Editing a minibinder against a halobacterial universal stress protein

The target is a universal stress protein from Halobacteria, possibly just one domain of it.

Target sequence: MYPVLVAVDRSETRARHQAEFVAGLPNATSEVEATVLYVFPHQDYSGAPQHAFEEIEAAVAAADTLEAAGVPVNRVAEGGEVASTILEHAAEVDAEMIVLGGRKRSGVAKVLMGSTAMDVLVSAERPVTVTG

Starting binder: MLPDLDLDDLRRFFGLTEPVRALPATDLKGNEVHVVYDEETPLILIIYPDKDGENVTFIVFPNARYKSLFNNILVLEFRGKEYTADLKRRLIRR

Co-folded model of the target and the binder:
Amino acid sequence: MYPVLVAVDRSETRARHQAEFVAGLPNATSEVEATVLYVFPHQDYSGAPQHAFEEIEAAVAAADTLEAAGVPVNRVAEGGEVASTILEHAAEVDAEMIVLGGRKRSGVAKVLMGSTAMDVLVSAERPVTVTG
Amino acid sequence: MLPDLDLDDLRRFFGLTEPVRALPATDLKGNEVHVVYDEETPLILIIYPDKDGENVTFIVFPNARYKSLFNNILVLEFRGKEYTADLKRRLIRR
Repeated sequence: MYPVLVAVDRSETRARHQAEFVAGLPNATSEVEATVLYVFPHQDYSGAPQHAFEEIEAAVAAADTLEAAGVPVNRVAEGGEVASTILEHAAEVDAEMIVLGGRKRSGVAKVLMGSTAMDVLVSAERPVTVTG
Repeated sequence: MLPDLDLDDLRRFFGLTEPVRALPATDLKGNEVHVVYDEETPLILIIYPDKDGENVTFIVFPNARYKSLFNNILVLEFRGKEYTADLKRRLIRR
């Protein structure tokens, strides 16, 4: 069992890259269990989040990519503070790895720019992957 | 191929004060992989080329210490636990 938390934003391109990285892990179809998480920041959604996941095209794209590759997926959407919600879900599933998306920028280190990535990194108790 | 690795850019971004080491390794297809660490600040980065070769993927251990790299197997200490990273397979396990 190799649980992986894939935390996506609204970019379908970044979400697909995150999903492709996970699908390429060794023995992904037999050992990897993915949780695809979208966090609604500031809880400005209008109700219970029962179907909110399907409203997020990027989250659906990541989940579909993983399922098409044969990786089991748990679909999660939740309101809250983005970094703390990512960290809480990673702990709940005992994730071996958290997978975030990075922005393409000049300079290798600038791929990590973004308050969410750094907020997760400073508190993570597990490896954090940032896909470009 | 990976973009040119800029150790000074990485040092400034992470706020490091001592020399940053970069150790080469390879993935399954023979592409260059970098293991970057700082001996003074507990930080390890593993840097892979993306599928297209235009971007990179980072695997980051923000509180980790380098132990060894042999035959593309990286051993590191992270939060009090020993991890192995099979750099060819992109597999990290305790």

Every structure and outcome here is a computed prediction, and none comes from an experiment.

Trial 1. F13V+F58S on the binder: predicted binding is level with the parent, here the starting design. Binder position 13, in the first helix, keeps target M113 but loses L112 and M118. Position 58, on the fourth strand, loses target V111 and L112 but keeps its backbone hydrogen bond to V130. Neither ring seems essential, and the parent stays.

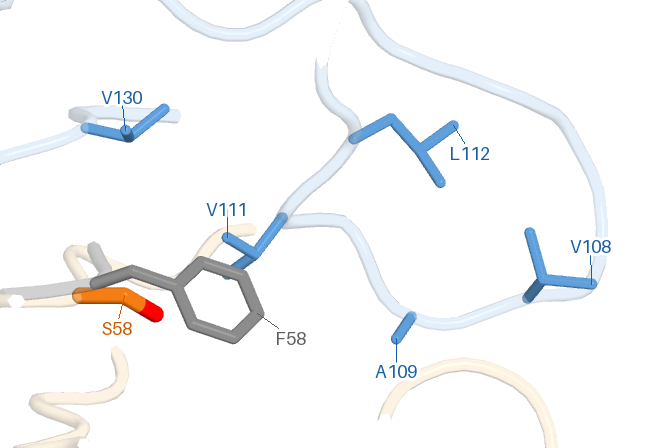
F58S near target V111, L112 and V130, with the old side chain gray, the new one orange and target residues blue. Here and below, any dashes link polar atoms that lie close in one sampled model; only those that persist from model to model count as bonds in the text.

Trial 2. After F78I+R89Y+R90Q, modelled binding is reduced. The binder's F78 ring lies against target E125, R126 and P127, while the shorter isoleucine makes no lasting contact. Binder positions 89 and 90 change their contacts little, so the lost ring is the likeliest cause. The edits are dropped.

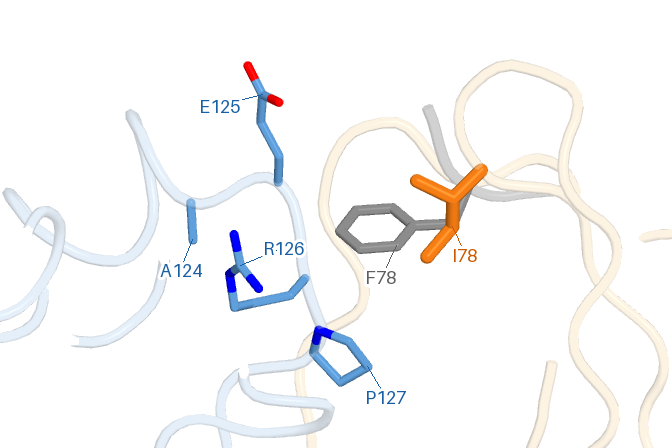
F78I beside target E125, R126 and P127.

Trial 3. D4E+L10M seems not to matter for predicted binding. Binder D4 only brushes target V108, and neither L10 nor the replacements hold a steady contact, leaving little to lose. The parent stands.

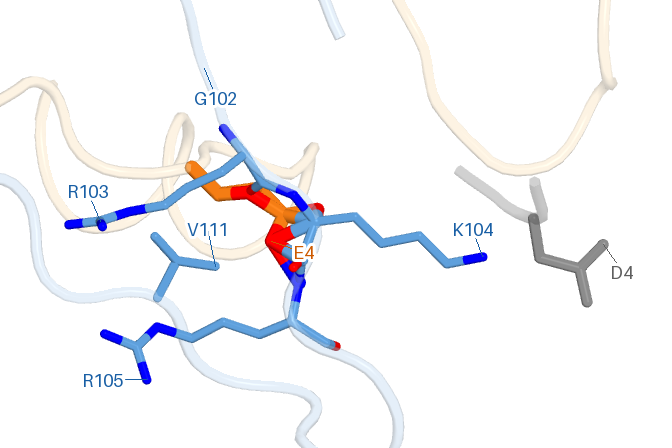
D4E near target R103, K104 and R105, with the old binder laid onto the new pose.

Trial 4. The F13S+V56T variant is predicted to bind on par with the parent, and is set aside. Serine gives up most of binder F13's hydrophobic contact, perhaps offset as binder F14 reaches target L121 and binder D9 meets target K110. Threonine, branched like valine, preserves the strand's backbone bond to target G132.

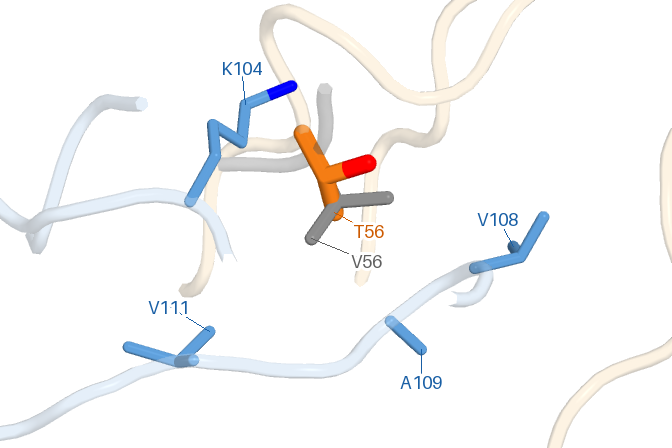
V56T near target K104, A109 and V111.

Trial 5. With F14Q+D50E+F61Y, binding is expected to weaken. Binder Y61 still rests on target P127, position 50 still grazes target G132, and position 14 has no steady partner. Yet the binder shifts, and its I92 loses a backbone hydrogen bond to target Y2. The contacts single out no one edit, and none is kept.

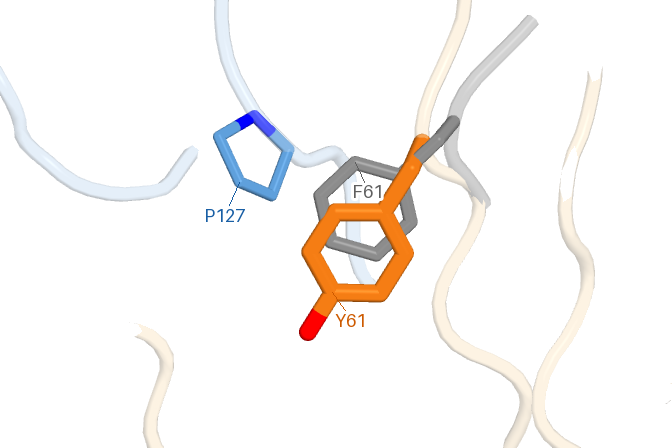
F61Y against target P127.

Trial 6. For F58I+I59Y+R79M, the computed verdict is detrimental. Binder I58 retains its hydrophobic neighbors, but the bulky Y59 leaves target T129 for F21 and M97, and binder T57 loses target T131. Methionine also lacks binder R79's hydrogen bond to the target's A124 backbone. Crowding along the paired strands is a plausible cause, and the parent remains.

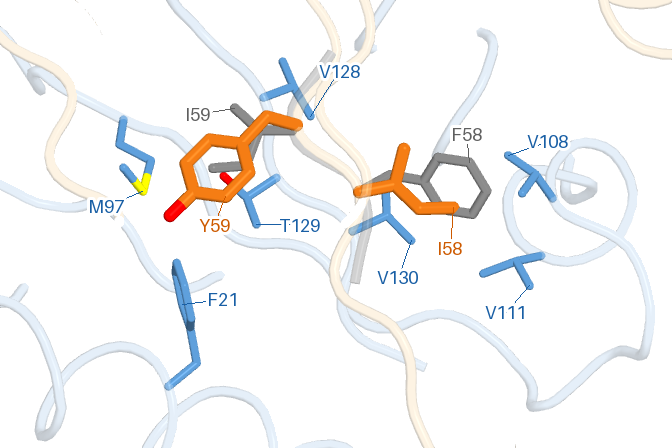
F58I+I59Y among target F21, M97, V111, T129 and V130.

Trial 7. E54K+R90S on the binder: predicted binding is flat. Reversing the charge at binder position 54 removes a salt bridge to target K104, while the small S90 settles against target F21. The bridge, made from a loop, may be worth little. The parent is unchanged.

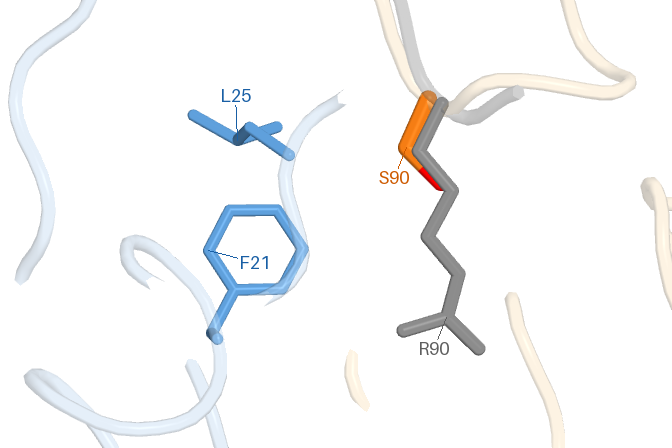
R90S beside target F21 and L25.

Trial 8. After P62A+R79Y, modelled binding is improved. Binder A62 touches target L121 more lightly than proline did, and Y79 stays against target E125 while losing the hydrogen bond to A124. These contacts do not explain the gain. Removing proline restores a backbone NH and may relax the binder's strand, though neither edit is tested alone. This variant becomes the parent.

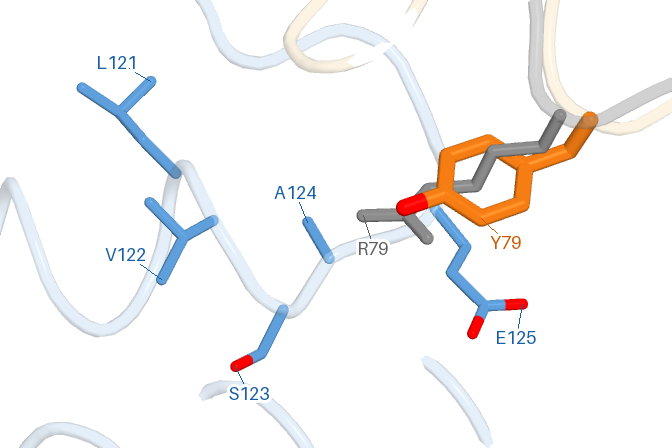
R79Y near target A124 and E125.

Trial 9. D9H+E54I appears neutral for predicted binding. Binder H9 leans more fully on target K110 than aspartate did, while I54 gives up the salt bridge to target K104. That bridge again looks dispensable. Neither edit is retained.

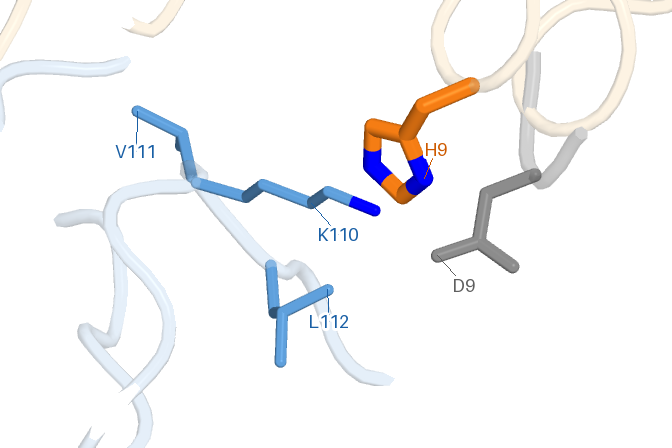
D9H near target K110 and V111, with the old binder laid onto the new pose.

Trial 10. The F58Y+V60E variant is predicted to bind far more weakly than the parent. Both binder positions keep their backbone bonds, and Y58 adds side-chain contact with target V130. However, E60 puts a carboxylate against the hydrophobic target L121, where valine sat. Shielding a charge from water is costly, making V60E the main suspect. Both edits are discarded.

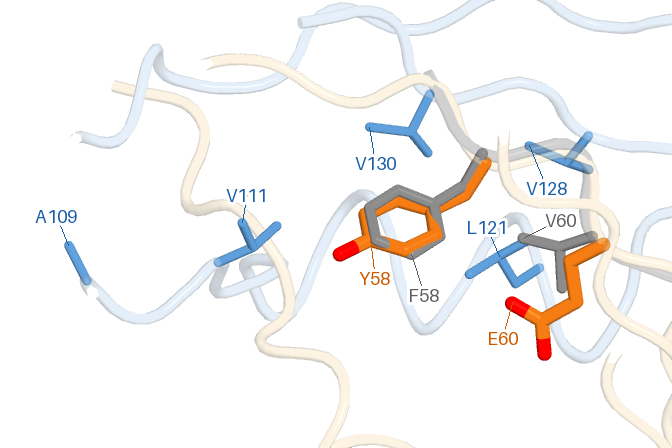
F58Y+V60E facing target V111, L121, V128 and V130.

Trial 11. With F13T+L43F+P49I, binding is expected to strengthen. Binder position 13 moves from target M118 to V111. On the binder's third strand, F43 and I49 now graze target V122 and A109, where their predecessors had no steady contact. Binder P3, D9 and V56 engage the target's G107–K110 loop, while binder N55 loses its contacts. Broader coverage of that loop may explain the gain, and all three edits enter the parent.

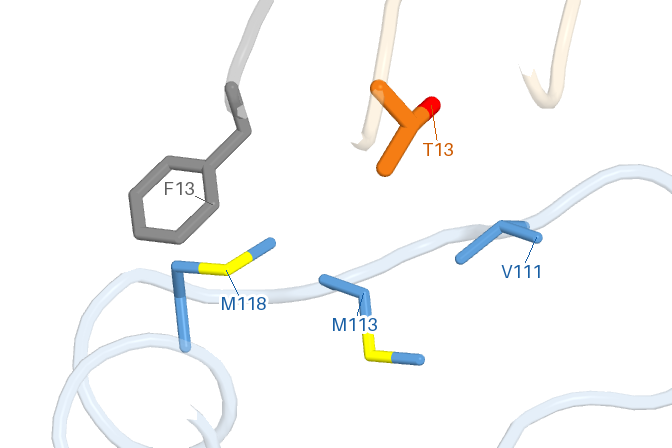
F13T near target V111, M113 and M118, with the old binder laid onto the new pose.

Trial 12. For I59T+F78I+I92L, the computed verdict is strongly detrimental. Binder T59 gains a hydrogen bond to target T129, but I78 again fails to hold target E125–P127, and L92 loses the backbone bond to target Y2. The binder also shifts. A new polar contact apparently cannot repay these losses, so the parent stays.

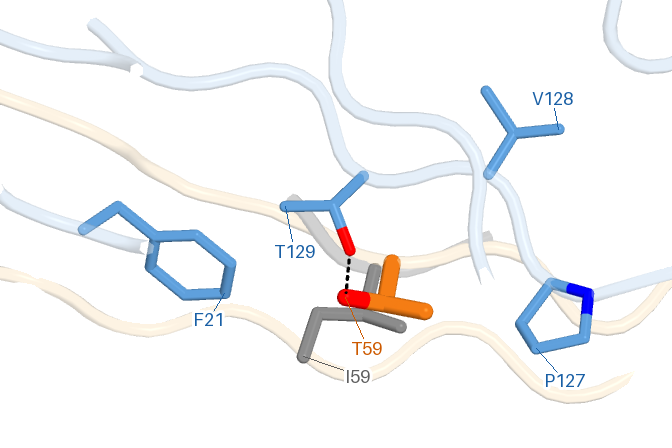
I59T beside target P127 and T129.

Trial 13. G15K+I92A on the binder: predicted binding is down. Binder position 15 has no steady contact either way, and A92 keeps the backbone bond to target Y2. Elsewhere, binder Y83 loses target P127 and binder P3 loses target G107. The edited sites offer no clear explanation, though replacing a loop glycine can strain a fold. The edits are dropped.

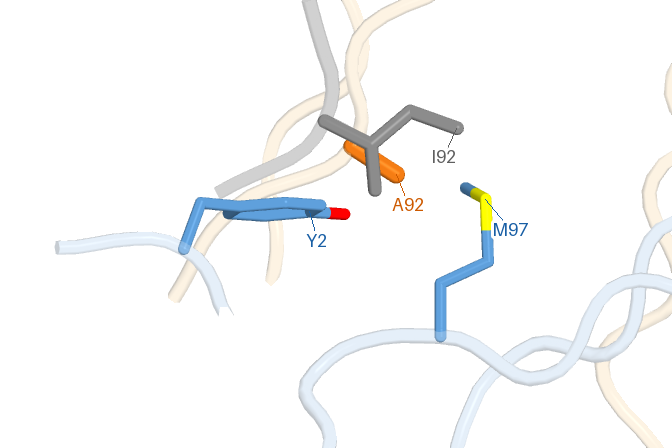
I92A near target Y2 and M97.

Trial 14. After E54K+R94E, modelled binding is essentially unchanged. Binder K54 gains a backbone hydrogen bond to target K104, while the binder's last residue loses its salt bridges to target D94 and E96. Such terminal charge pairs may contribute little, or the changes may cancel. The parent stands.

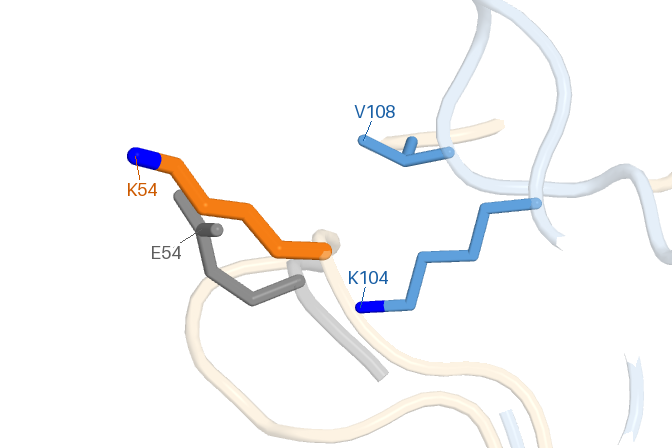
E54K near target K104 and V108.

Trial 15. D9N+Y79F makes little difference to predicted binding. Like aspartate, binder N9 touches target K110 and hydrogen-bonds to the target's V111 backbone. Binder F79 lies against target E125 as tyrosine does. Neither the charge nor the hydroxyl seems necessary, and the parent remains.

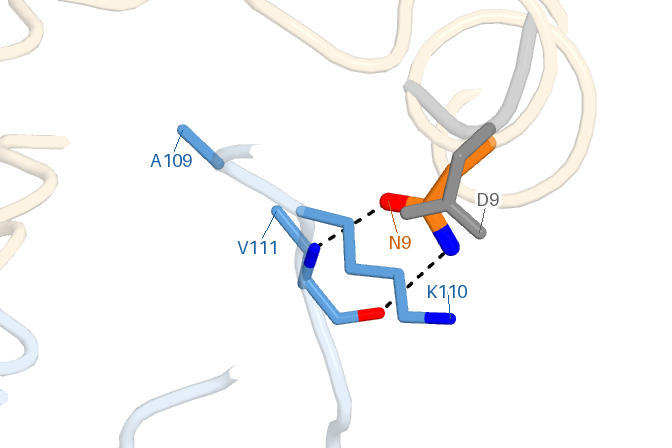
D9N beside target K110 and V111.

Trial 16. The F58Y+A62K+R89S variant is predicted to bind about as well as the parent, and is not kept. Binder Y58 spreads over target V108, V111, L112 and V130, K62 lies along target L121 and V122, and S89 still skims target P26. Binder P3, D9 and V56 lose loop contacts, possibly cancelling any gain. Tolerance of F58Y here further implicates V60E in trial 10.

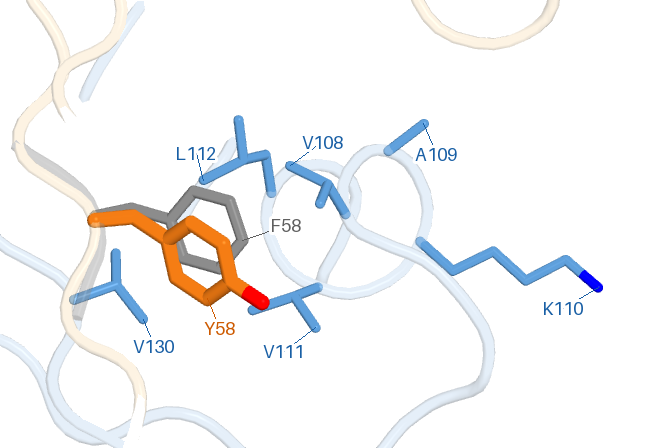
F58Y among target V108, V111, L112 and V130.

Trial 17. With F61E+Y83F, binding is expected to weaken sharply. In the parent, both binder rings rest on target P127. The variant cannot be placed reliably, so its contacts are unknown. Aromatic rings suit proline's nonpolar face, and swapping one for a charge is probably more disruptive than removing a hydroxyl. Both edits are rejected.

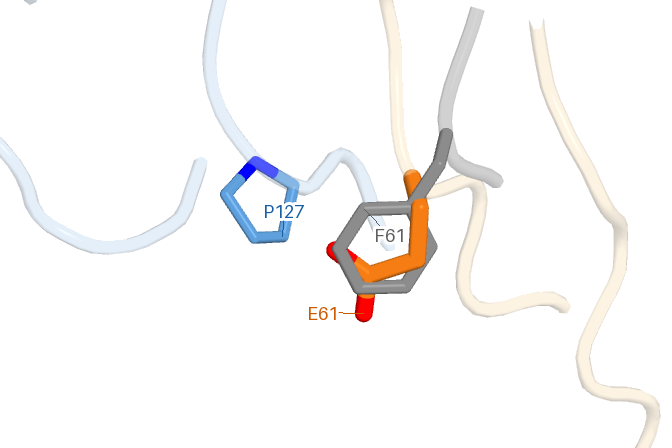
F61E with target P127.

Trial 18. For R12E+P42L, the computed verdict is beneficial. Neither binder position steadily touches the target before or after, and binder P3 loses target G107, so contacts do not account for the result. Another proline leaves a strand, which may favor the binder's own fold. Both edits are carried forward.

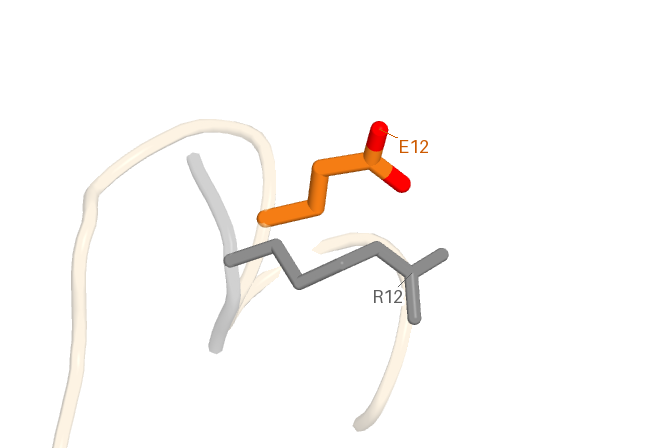
R12E, with no target residue close enough to draw.

This last variant is the best overall, carrying R12E+F13T+P42L+L43F+P49I+P62A+R79Y. It is predicted to bind far better than the starting design, with a confidently modelled interface.

Final binder: MLPDLDLDDLRETFGLTEPVRALPATDLKGNEVHVVYDEETLFILIIYIDKDGENVTFIVFANARYKSLFNNILVLEFYGKEYTADLKRRLIRR

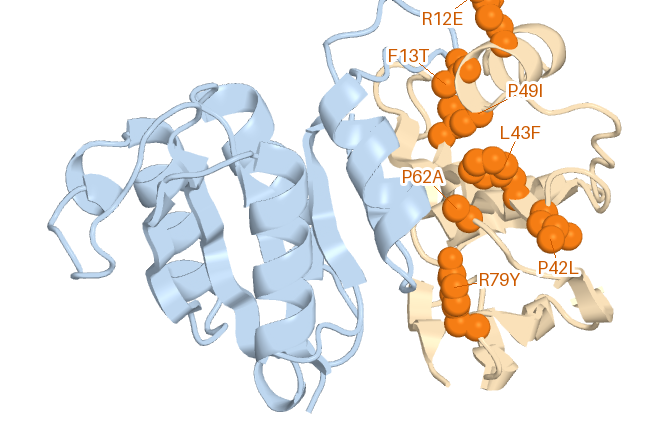
The final complex, with the target pale blue, the binder pale orange and side chains that differ from the start as orange spheres.

The predictions favor a binder strand paired with the target's last strand, with backbone bonds from binder V56, F58 and V60 to target G132, V130 and V128. Position 60 appears to need a compact hydrophobic side chain against target L121, and position 59 does best with isoleucine over target T129. Around target P127, the predictions favor aromatic rings at binder 61, 78 and 83, with another at 79 against target E125. They also favor retaining binder I92, whose backbone bonds to target Y2.

Binder positions 13 and 58, facing the target's V111–M113 loop, accept varied sizes and polarities, and the salt bridges from binder 54 and 94 look optional. Every predicted improvement includes removal of a strand proline, at binder 62, 49 or 42, though always alongside other edits. The changes to avoid, likewise inferred from combined edits, are a negative charge at binder 60 or 61, loss of the ring at 78, and a bulky or polar replacement at 59.